# An antibody Fv against a Streptomyces helix-turn-helix protein

The starting design is an antibody Fv that sits across the helices of a helix-turn-helix domain-containing protein from an unclassified Streptomyces. Every structure and binding outcome here is a computational prediction, and none comes from an assay.

Target: MPQHVPPGHLDAEQTATLLGITRGNLRILVHRGHLTASGGTDRHPHYRLEDVKALHRERAARSGHADKPERPSASSLDAQVSTV

Starting design: VH: EVQLQQSGPELVQPGASVKISCKTSGYSFTFQNIHWVKQSHGKSLEWIGGIAPGSGGTSYKQSFKDKATLTVDKSSSTAYMELNSLTSEDSAVYYCATTFFDYWGQGTLVTVSA VL: DILLTQSPAILSVSPGERVSFSCRASQSVGFELHWFQQRINGSPRLLIEYASSLGSGIPSRFSGSGSGTDFTLTINSVESEDIADYYCQQTRKLPITFGSGTKLEIK

Predicted complex (target, then binder):
């Protein structure tokens, strides 16, 4: 059952892409309370864009390797500034 | 309130270098990367590169790798871009912007006069 | 590099009209397409991020849609302060790229 993602929200795949992580790692972050679904269903959760951006900033501040992409993606701002 | 305050306009001779500053305030400096963007008169925006202030790591568009050097000074929460070997093609307005391009500096006009 | 093609180059409309701006990417950018407004002598202003999310403080008359390669910015009732250049930007792949822009004129 496809889910409409409201403006200002991201689905799980979009969230993982922005954060530069896997869907599995995203589930771990959610389970640990670092991010909370804003809507959707258990199978198709949504996240507020501002919450995802805030988490991105916190992760960038703690990681000395935020400038190294784990996969090719400009959506991770640390990946955008990685040396090519 | 997040602010990016850029250094003032530069009038320089061909072959010179210029160093533009982007002083940030209203957020913790290492929480945001800094992007630099060129806009030549009457033309679109062109991404130059970006820098992660925590590590100092950089990424550049290939055409700017030999033209621009990005640095930061964490103690003053300031990002810098140095442009070398200036020609008339480097005359433009240069912007700094944060991670998600939601905050921009006011722009720095660089004019390279023959 | 991902090329962003904006059309048309110039839009000329009357106040109160609905206007749409097109941006097409040379390869998929997923949802990572953003829209900026630039008034004369101003810095770029983020309008829409991640295809459809309104930027902070942006009036609700602005909206965005699309994914992959075909994206649209819409102003549902144009106001005189909307006179500006409009740019799309992708952040899916480095180097980050911008479209060539569409100029909005008000009759």
């Amino acid at each position: 059952m496809p889910q409409h993602v409201p403006p200002g929200h991201l689905d799980a795949e979009q969230t993982a892409t922005l954060l530069g992580i896997t869907r599995g790692n995203l589930r771990i972050l959610v389970h640990r309370g670092h991010l909370t679904a804003s809507g959707g269903t258990d199978r198709h959760p949504h996240y507020r864009l501002e919450d995802v951006k805030a988490l991105h900033r916190e992760r960038a501040a703690r990681s000395g390797h935020a400038d190294k992409p784990e996969r090719p993606s400009a959506s991770s701002l640390d990946a955008q500034v990685s040396t090519v | 309130e997040v602010q990016l305050q850029q250094s003032g306009p530069e009038l320089v001779q061909p072959g010179a270098s210029v160093k533009i500053s982007c002083k940030t305030s209203g957020y913790s400096f290492t929480f945001q990367n800094i992007h630099w963007v060129k806009q030549s008169h009457g033309k679109s925006l062109e991404w130059i590169g970006g820098i992660a202030p925590g590590s100092g790591g950089t990424s550049y568009k290939q055409s700017f790798k030999d033209k621009a050097t990005l640095t930061v000074d964490k103690s003053s929460s300031t990002a810098y871009m140095e442009l070398n070997s200036l020609t008339s093609e480097d005359s433009a307005v240069y912007y700094c912007a944060t991670t998600f391009f939601d905050y921009w500096g006011q722009g720095t006009l660089v004019t390279v006069s023959a | 590099d991902i090329l962003l093609t904006q059309s048309p180059a110039i839009l000329s409309v009357s106040p109160g009209e609905r206007v749409s701006f097109s941006c097409r990417a040379s390869q998929s950018v997923g949802f990572e397409l953003h829209w900026f407004q630039q008034r004369i002598n101003g810095s770029p202003r983020l309008l829409i991020e991640y295809a459809s999310s309104l930027g902070s403080g942006i009036p609700s008359r602005f909206s965005g849609s699309g994914s992959g390669t075909d994206f649209t910015l819409t102003i549902n009732s144009v106001e005189s302060e909307d006179i500006a250049d409009y740019y799309c930007q992708q952040t899916r792949k480095l180097p980050i790229t911008f479209g060539s822009g569409t100029k909005l004129e008000i009759k």

Residues are numbered sequentially along each chain. In CDR-H3, heavy F100 lies against target L18, K53, H56 and R57, and heavy D102 forms a salt bridge with R57. Heavy F31 rests on target R57, E58 and A61.

Light F31 covers target L10 and Q14, light Y50 covers L18 and L49, and light S53 hydrogen-bonds to the backbone of G8. Light E49, a framework residue, touches target L49 and pairs with K53, close to the like charge of E50. Light L94 meets target Q80.

## 1. Heavy N33Q + heavy G57D

Neither heavy N33 in CDR-H1 nor heavy G57 in CDR-H2 holds a steady contact with the target. Set against the starting design, the mutant is predicted to bind about equally well.

The pose shifts, but heavy Q33 only grazes target H56 and heavy D57 finds no partner, which probably explains the lack of effect. The starting sequence remains the working design.

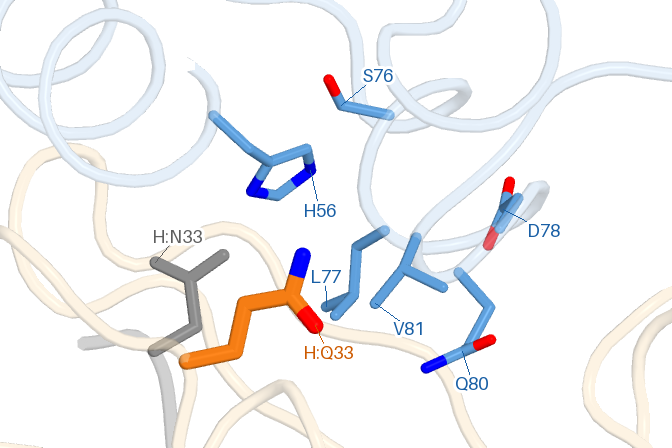
Heavy N33Q near target H56, L77 and Q80, with the old side chain gray, the new one orange and target residues blue. Each close-up shows one of several predicted models, with close polar atoms joined by dashes; the description keeps to bonds found in a majority of the models.

## 2. Heavy F100L + light T91N

Heavy F100 sits among target L18, K53, H56 and R57, while light T91 has no steady contact. The predicted effect on binding is strongly unfavorable, and the pair is dropped.

The mutant cannot be placed reliably. Leucine may lack the broad face that a ring offers to the long stems of lysine and arginine, though light T91N could also be responsible.

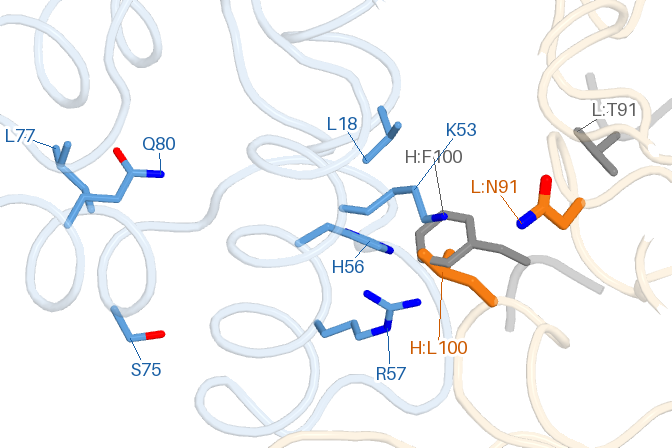
Heavy F100L + light T91N, with target L18, K53, H56 and R57.

## 3. Light Y50S + light T91P

Take light Y50, which covers target L18 and L49, together with the noncontacting light T91. These replacements are predicted to hurt binding badly and are not kept.

No dependable pose emerges. Serine would leave the two leucines uncovered, and proline could distort CDR-L3; either might suffice.

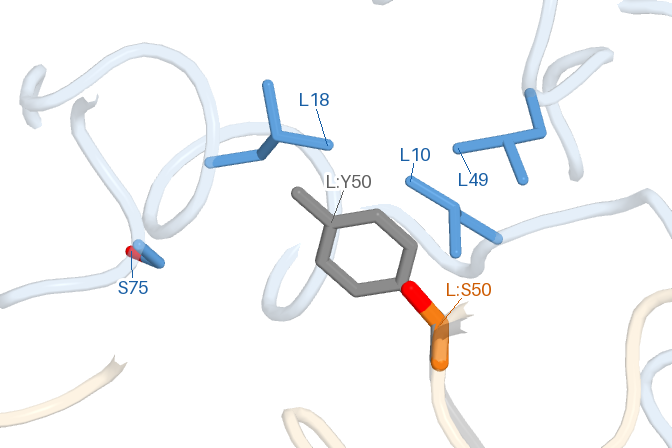
Light Y50S laid onto the earlier design's pose, near target L10, L18 and L49.

## 4. Heavy F100A + light Y50W

Both old rings touch target L18, with heavy F100 extending to K53, H56 and R57, and light Y50 to L49. Replacing them renders the Fv a far weaker binder in the prediction, so the working design stands.

The docking is uncertain. Alanine removes most of a hydrophobic side chain, which could account for the loss, so we learn little about tryptophan at light 50.

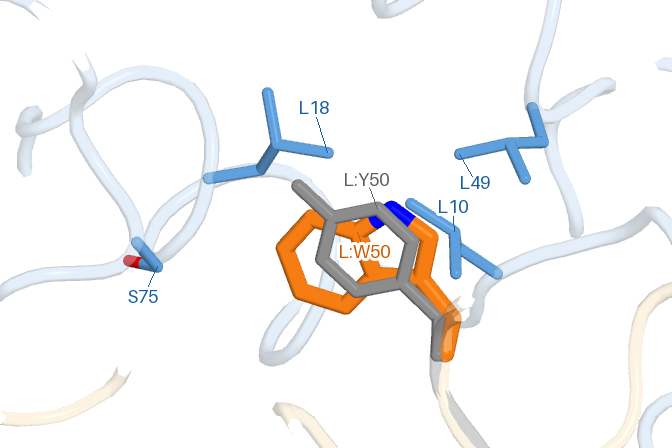
Light Y50W laid onto the earlier design's pose, beside target L10, L18 and L49.

## 5. Heavy S59V + light S53M

Heavy S59 brushes target Q80, V81 and T83, and light S53 hydrogen-bonds to the backbone of target G8. Predicted binding is lower than for the working design, and the mutant is set aside.

In a shifted pose, heavy V59 has no steady contact. Light M53 reaches target L10 and L49, but the hydrogen bond goes and light F31 loses target L10. The methionine may merely displace a useful contact while giving up a polar anchor.

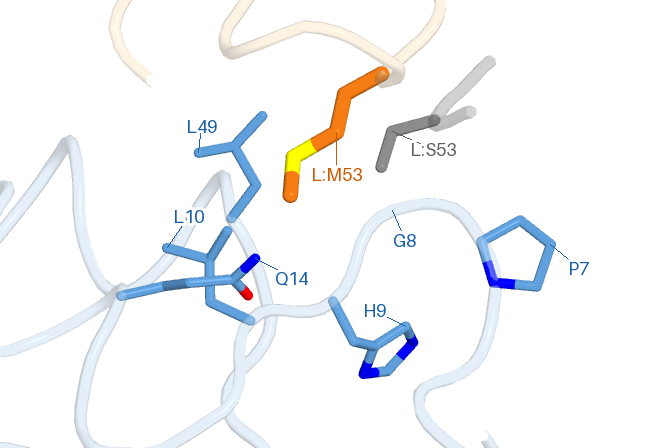
Light S53M among target G8, L10 and L49.

## 6. Heavy T99Y + heavy D102Q

Heavy T99 skims target H56, and heavy D102 pairs with target R57. Against the working design, this mutant is a much weaker predicted binder and is discarded.

Its position on the target is unresolved. Neutral glutamine cannot preserve the salt bridge, and tyrosine may crowd CDR-H3 next to heavy F100.

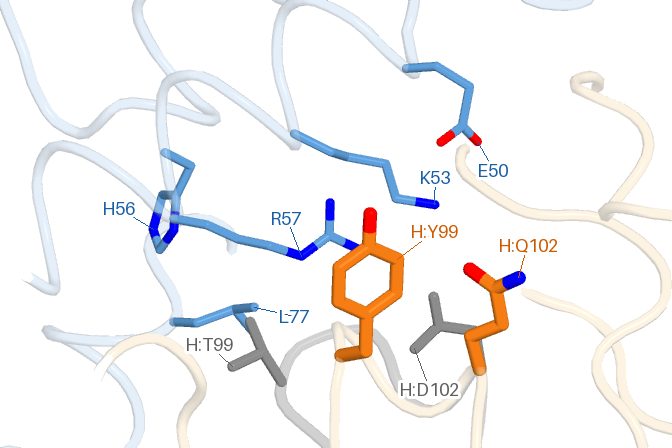
Heavy T99Y + heavy D102Q laid onto the earlier design's pose, near target K53, H56 and R57.

## 7. Heavy A52M + light E32Q + light Y50N

Heavy A52 lightly touches target D67, and light E32 brushes target T17, S73 and A74. Light Y50 lies on target L18 and L49. The computed effect is very unfavorable, and nothing carries forward.

There is no trustworthy pose to inspect. Small, polar asparagine seems a poor cover for leucines, although the other replacements may contribute.

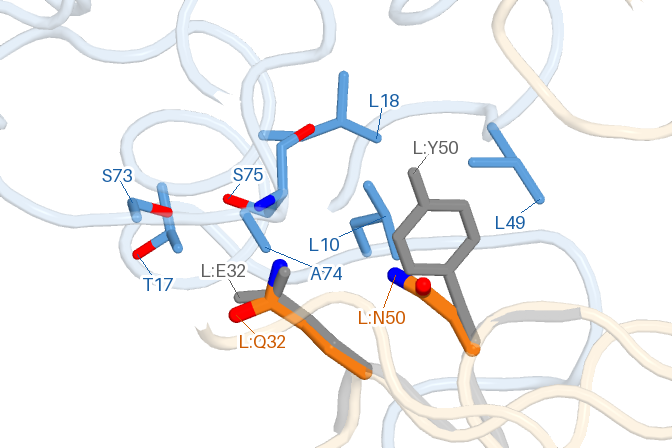
Light E32Q + light Y50N laid onto the earlier design's pose, with target T17, L18 and L49.

## 8. Heavy D102E

Consider lengthening heavy D102, the partner of target R57, by one methylene. This is predicted to help binding, and the mutant becomes the working design.

Heavy E102 bridges to both target K53 and R57. The added reach apparently outweighs its new proximity to the negative charge of target E50. As the only replacement, it can take the credit.

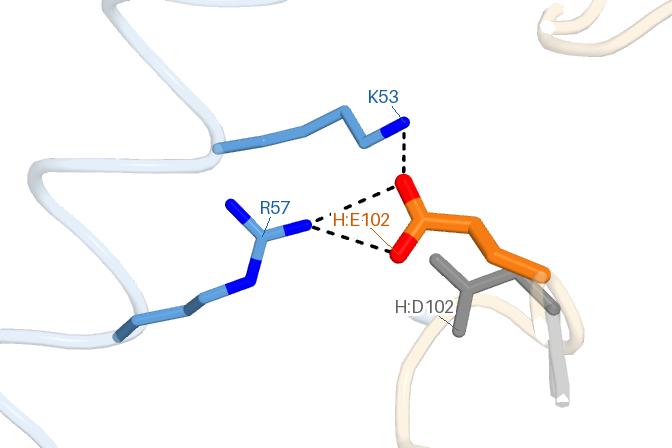
Heavy D102E with target K53 and R57.

## 9. Heavy F31E + heavy T58I

Heavy F31 rests on target R57, E58 and A61, while heavy T58 just reaches target L77. The pair makes the Fv a stronger predicted binder, and both replacements join the working design.

Heavy E31 keeps only the contact with target R57, without a salt bridge, and heavy I58 has no steady contact. As the pose shifts, heavy Q32 takes up target R57 and heavy F100 releases it. A polar residue may suit this charged edge, but neither replacement is isolated.

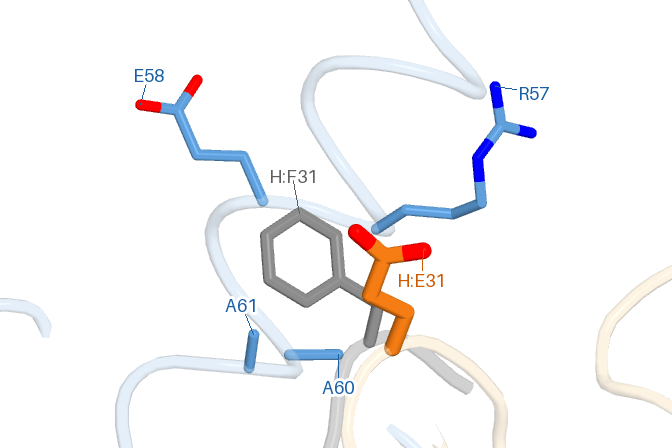
Heavy F31E beside target R57, E58 and A61.

## 10. Heavy T99Y + light F31Q + light E49H

Heavy T99 grazes target H56, light F31 lies on target Q14, and light E49 touches target L49 and pairs with K53 near E50. Modelled binding falls far below that of the working design, which is retained.

No pose is credible. Histidine would ease repulsion from target E50 but probably forfeit the salt bridge. The lost ring at light 31 is also suspect, as is heavy T99Y, shared with mutant 6.

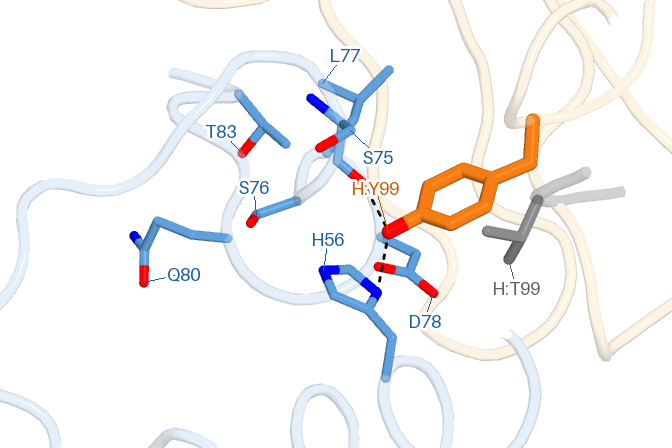
Heavy T99Y near target H56, L77 and Q80.

## 11. Heavy F101Y + light E32S + light Y50I

Heavy F101 has no steady contact, light E32 brushes target T17, and light Y50 now spans target L10, L18 and L49. The mutant is predicted to be a far weaker binder than the working design and is rejected.

The pose shifts. Heavy Y101 meets target V84, and light S32 still brushes T17. Light I50 touches target Q14 and L18, with a backbone hydrogen bond to Q14, but leaves L10 and L49. Light F31 gains target E13 and light S52 bonds to Q14, while light S53 loses G8. These new contacts seem not to compensate for the lost leucine coverage and backbone anchor.

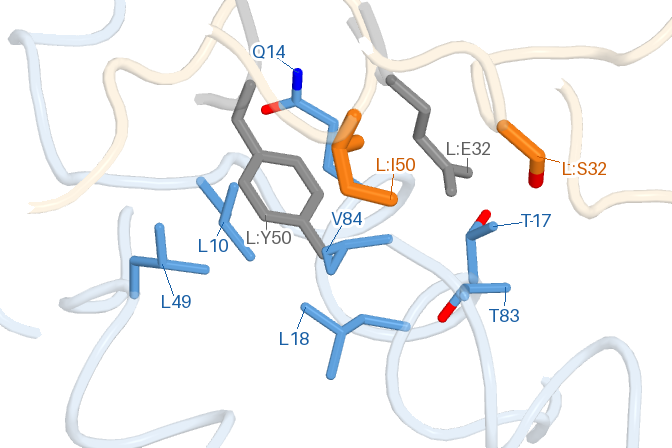
Light Y50I + light E32S, with target L10, Q14, T17, L18 and L49.

## 12. Heavy E31L + heavy H35E

Heavy E31 lies against target R57, and heavy H35 makes no steady contact. The predicted effect is strongly unfavorable, so neither replacement is kept.

Heavy L31 only skims target R57 and A61, and heavy E35 has no partner. In the shifted pose, heavy F100 regains target R57 and light E49 lies closer against K53. The contacts hardly explain so large a loss; a charge at heavy 35, usually near the interface between the antibody chains, may be disruptive.

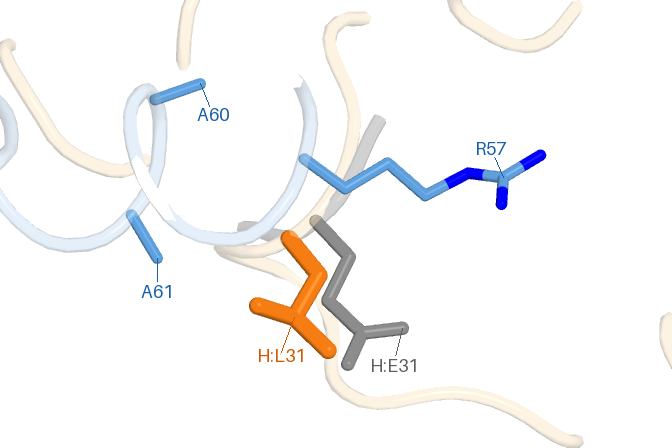
Heavy E31L near target R57, A60 and A61.

## 13. Light L94N

Now take light L94, which in the working design only brushes target L77. Asparagine here leaves predicted binding essentially unchanged and is not adopted.

The pose moves, and light N94 grazes target Q80. Neither side chain engages much, which probably explains the tolerance.

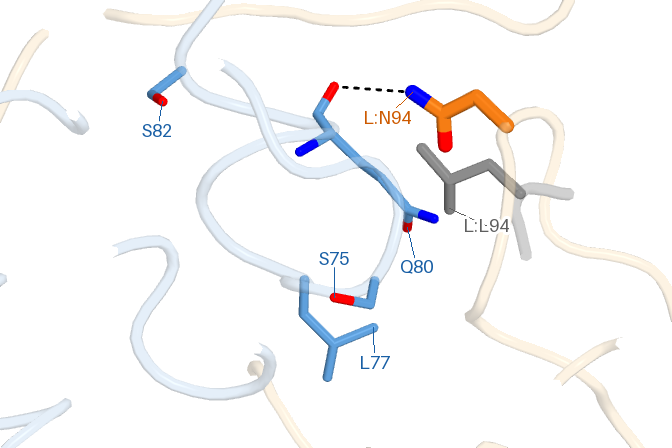
Light L94N near target L77, Q80 and S82.

## 14. Heavy I51V + heavy S55F + heavy F100V

Heavy I51 has no steady contact, heavy S55 skims target S63, and heavy F100 lies against target L18, K53 and H56. These replacements render the Fv much weaker at binding in the prediction and are dropped.

The complex cannot be modelled with confidence. As with leucine and alanine, valine may underfill the site of heavy F100, though the CDR-H2 replacements cloud that reading.

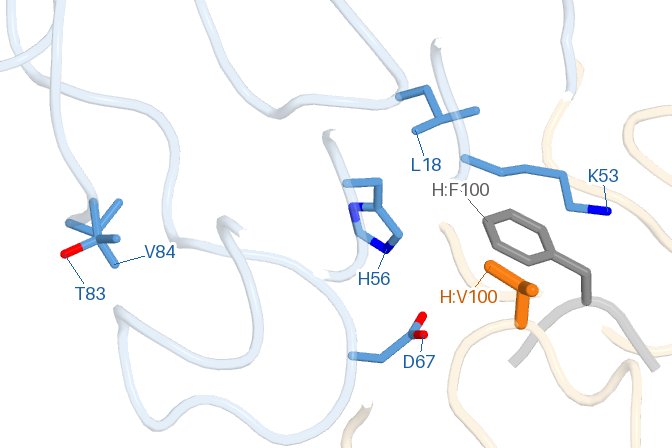
Heavy F100V with target L18, K53 and H56.

## 15. Heavy E31S + light G30S + light L94N

Heavy E31 touches target R57, light G30 has no steady contact, and light L94 brushes target L77. Predicted binding is higher than for the working design, and all three replacements are kept.

Heavy S31 stays against target R57, light S30 has no steady contact, and light N94 grazes target D78 and S82. These contacts offer no clear explanation. Light L94N was neutral alone, so the gain probably involves one or both serines, perhaps through loop conformation.

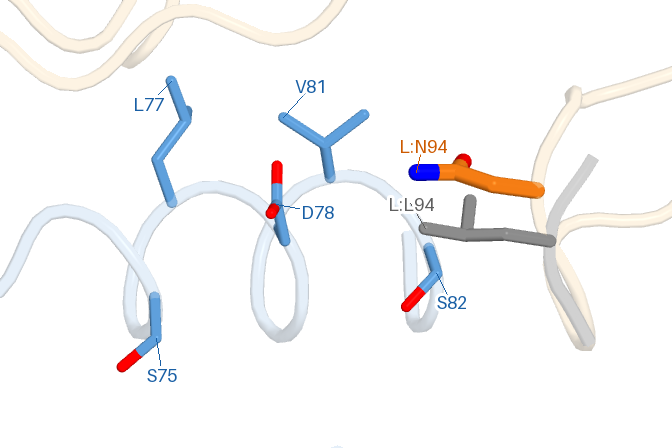
Light L94N near target L77, D78 and S82.

## The final design

Mutant 15 is the best overall and is predicted to bind far better than the start, with a confidently modelled interface. It carries heavy F31S + T58I + D102E and light G30S + L94N.

Final design: VH: EVQLQQSGPELVQPGASVKISCKTSGYSFTSQNIHWVKQSHGKSLEWIGGIAPGSGGISYKQSFKDKATLTVDKSSSTAYMELNSLTSEDSAVYYCATTFFEYWGQGTLVTVSA VL: DILLTQSPAILSVSPGERVSFSCRASQSVSFELHWFQQRINGSPRLLIEYASSLGSGIPSRFSGSGSGTDFTLTINSVESEDIADYYCQQTRKNPITFGSGTKLEIK

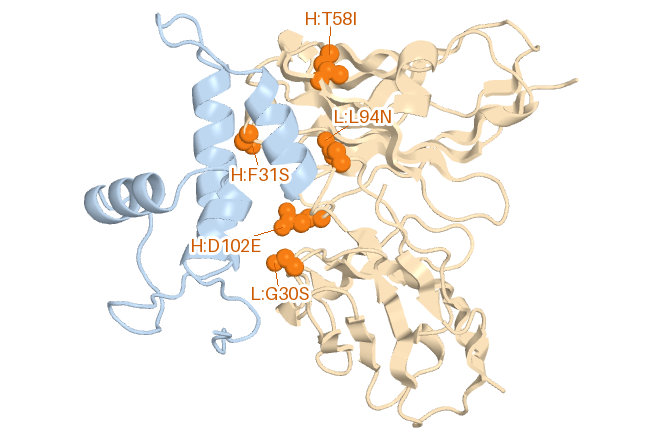
The whole final complex, with the target pale blue, the binder pale orange and side chains that differ from the start as orange spheres.

## What this target wants

The predictions favor an aromatic center: phenylalanine at heavy 100 against target L18, K53 and H56, and tyrosine at light 50 over target L18 and L49. Every mutant replacing either fares far worse, although each has other replacements too. Light F31 extends this surface over target L10 and Q14.

They also favor acids facing the target's basic helix. Glutamate at heavy 102 is the only isolated improvement; in the final model, it and light E49 both pair with target K53. The polar heavy S31 and Q32 lie against target R57, while the small light S53 anchors the backbone of target G8.

The target's C-terminus is held through unchanged residues. Heavy H35 meets V81, light Y50 bonds to the backbone of T83, and heavy F100, heavy F101 and light T91 surround V84, with the threonine also bonding to its backbone.

On these predictions, avoid shrinking the central rings, neutralizing the acids or trading the light S53 hydrogen bond for bulk. Treat tyrosine at heavy 99, an acid at heavy 35 and replacements at light 91 with caution. Heavy 33, heavy 57 and light 94 appear more tolerant.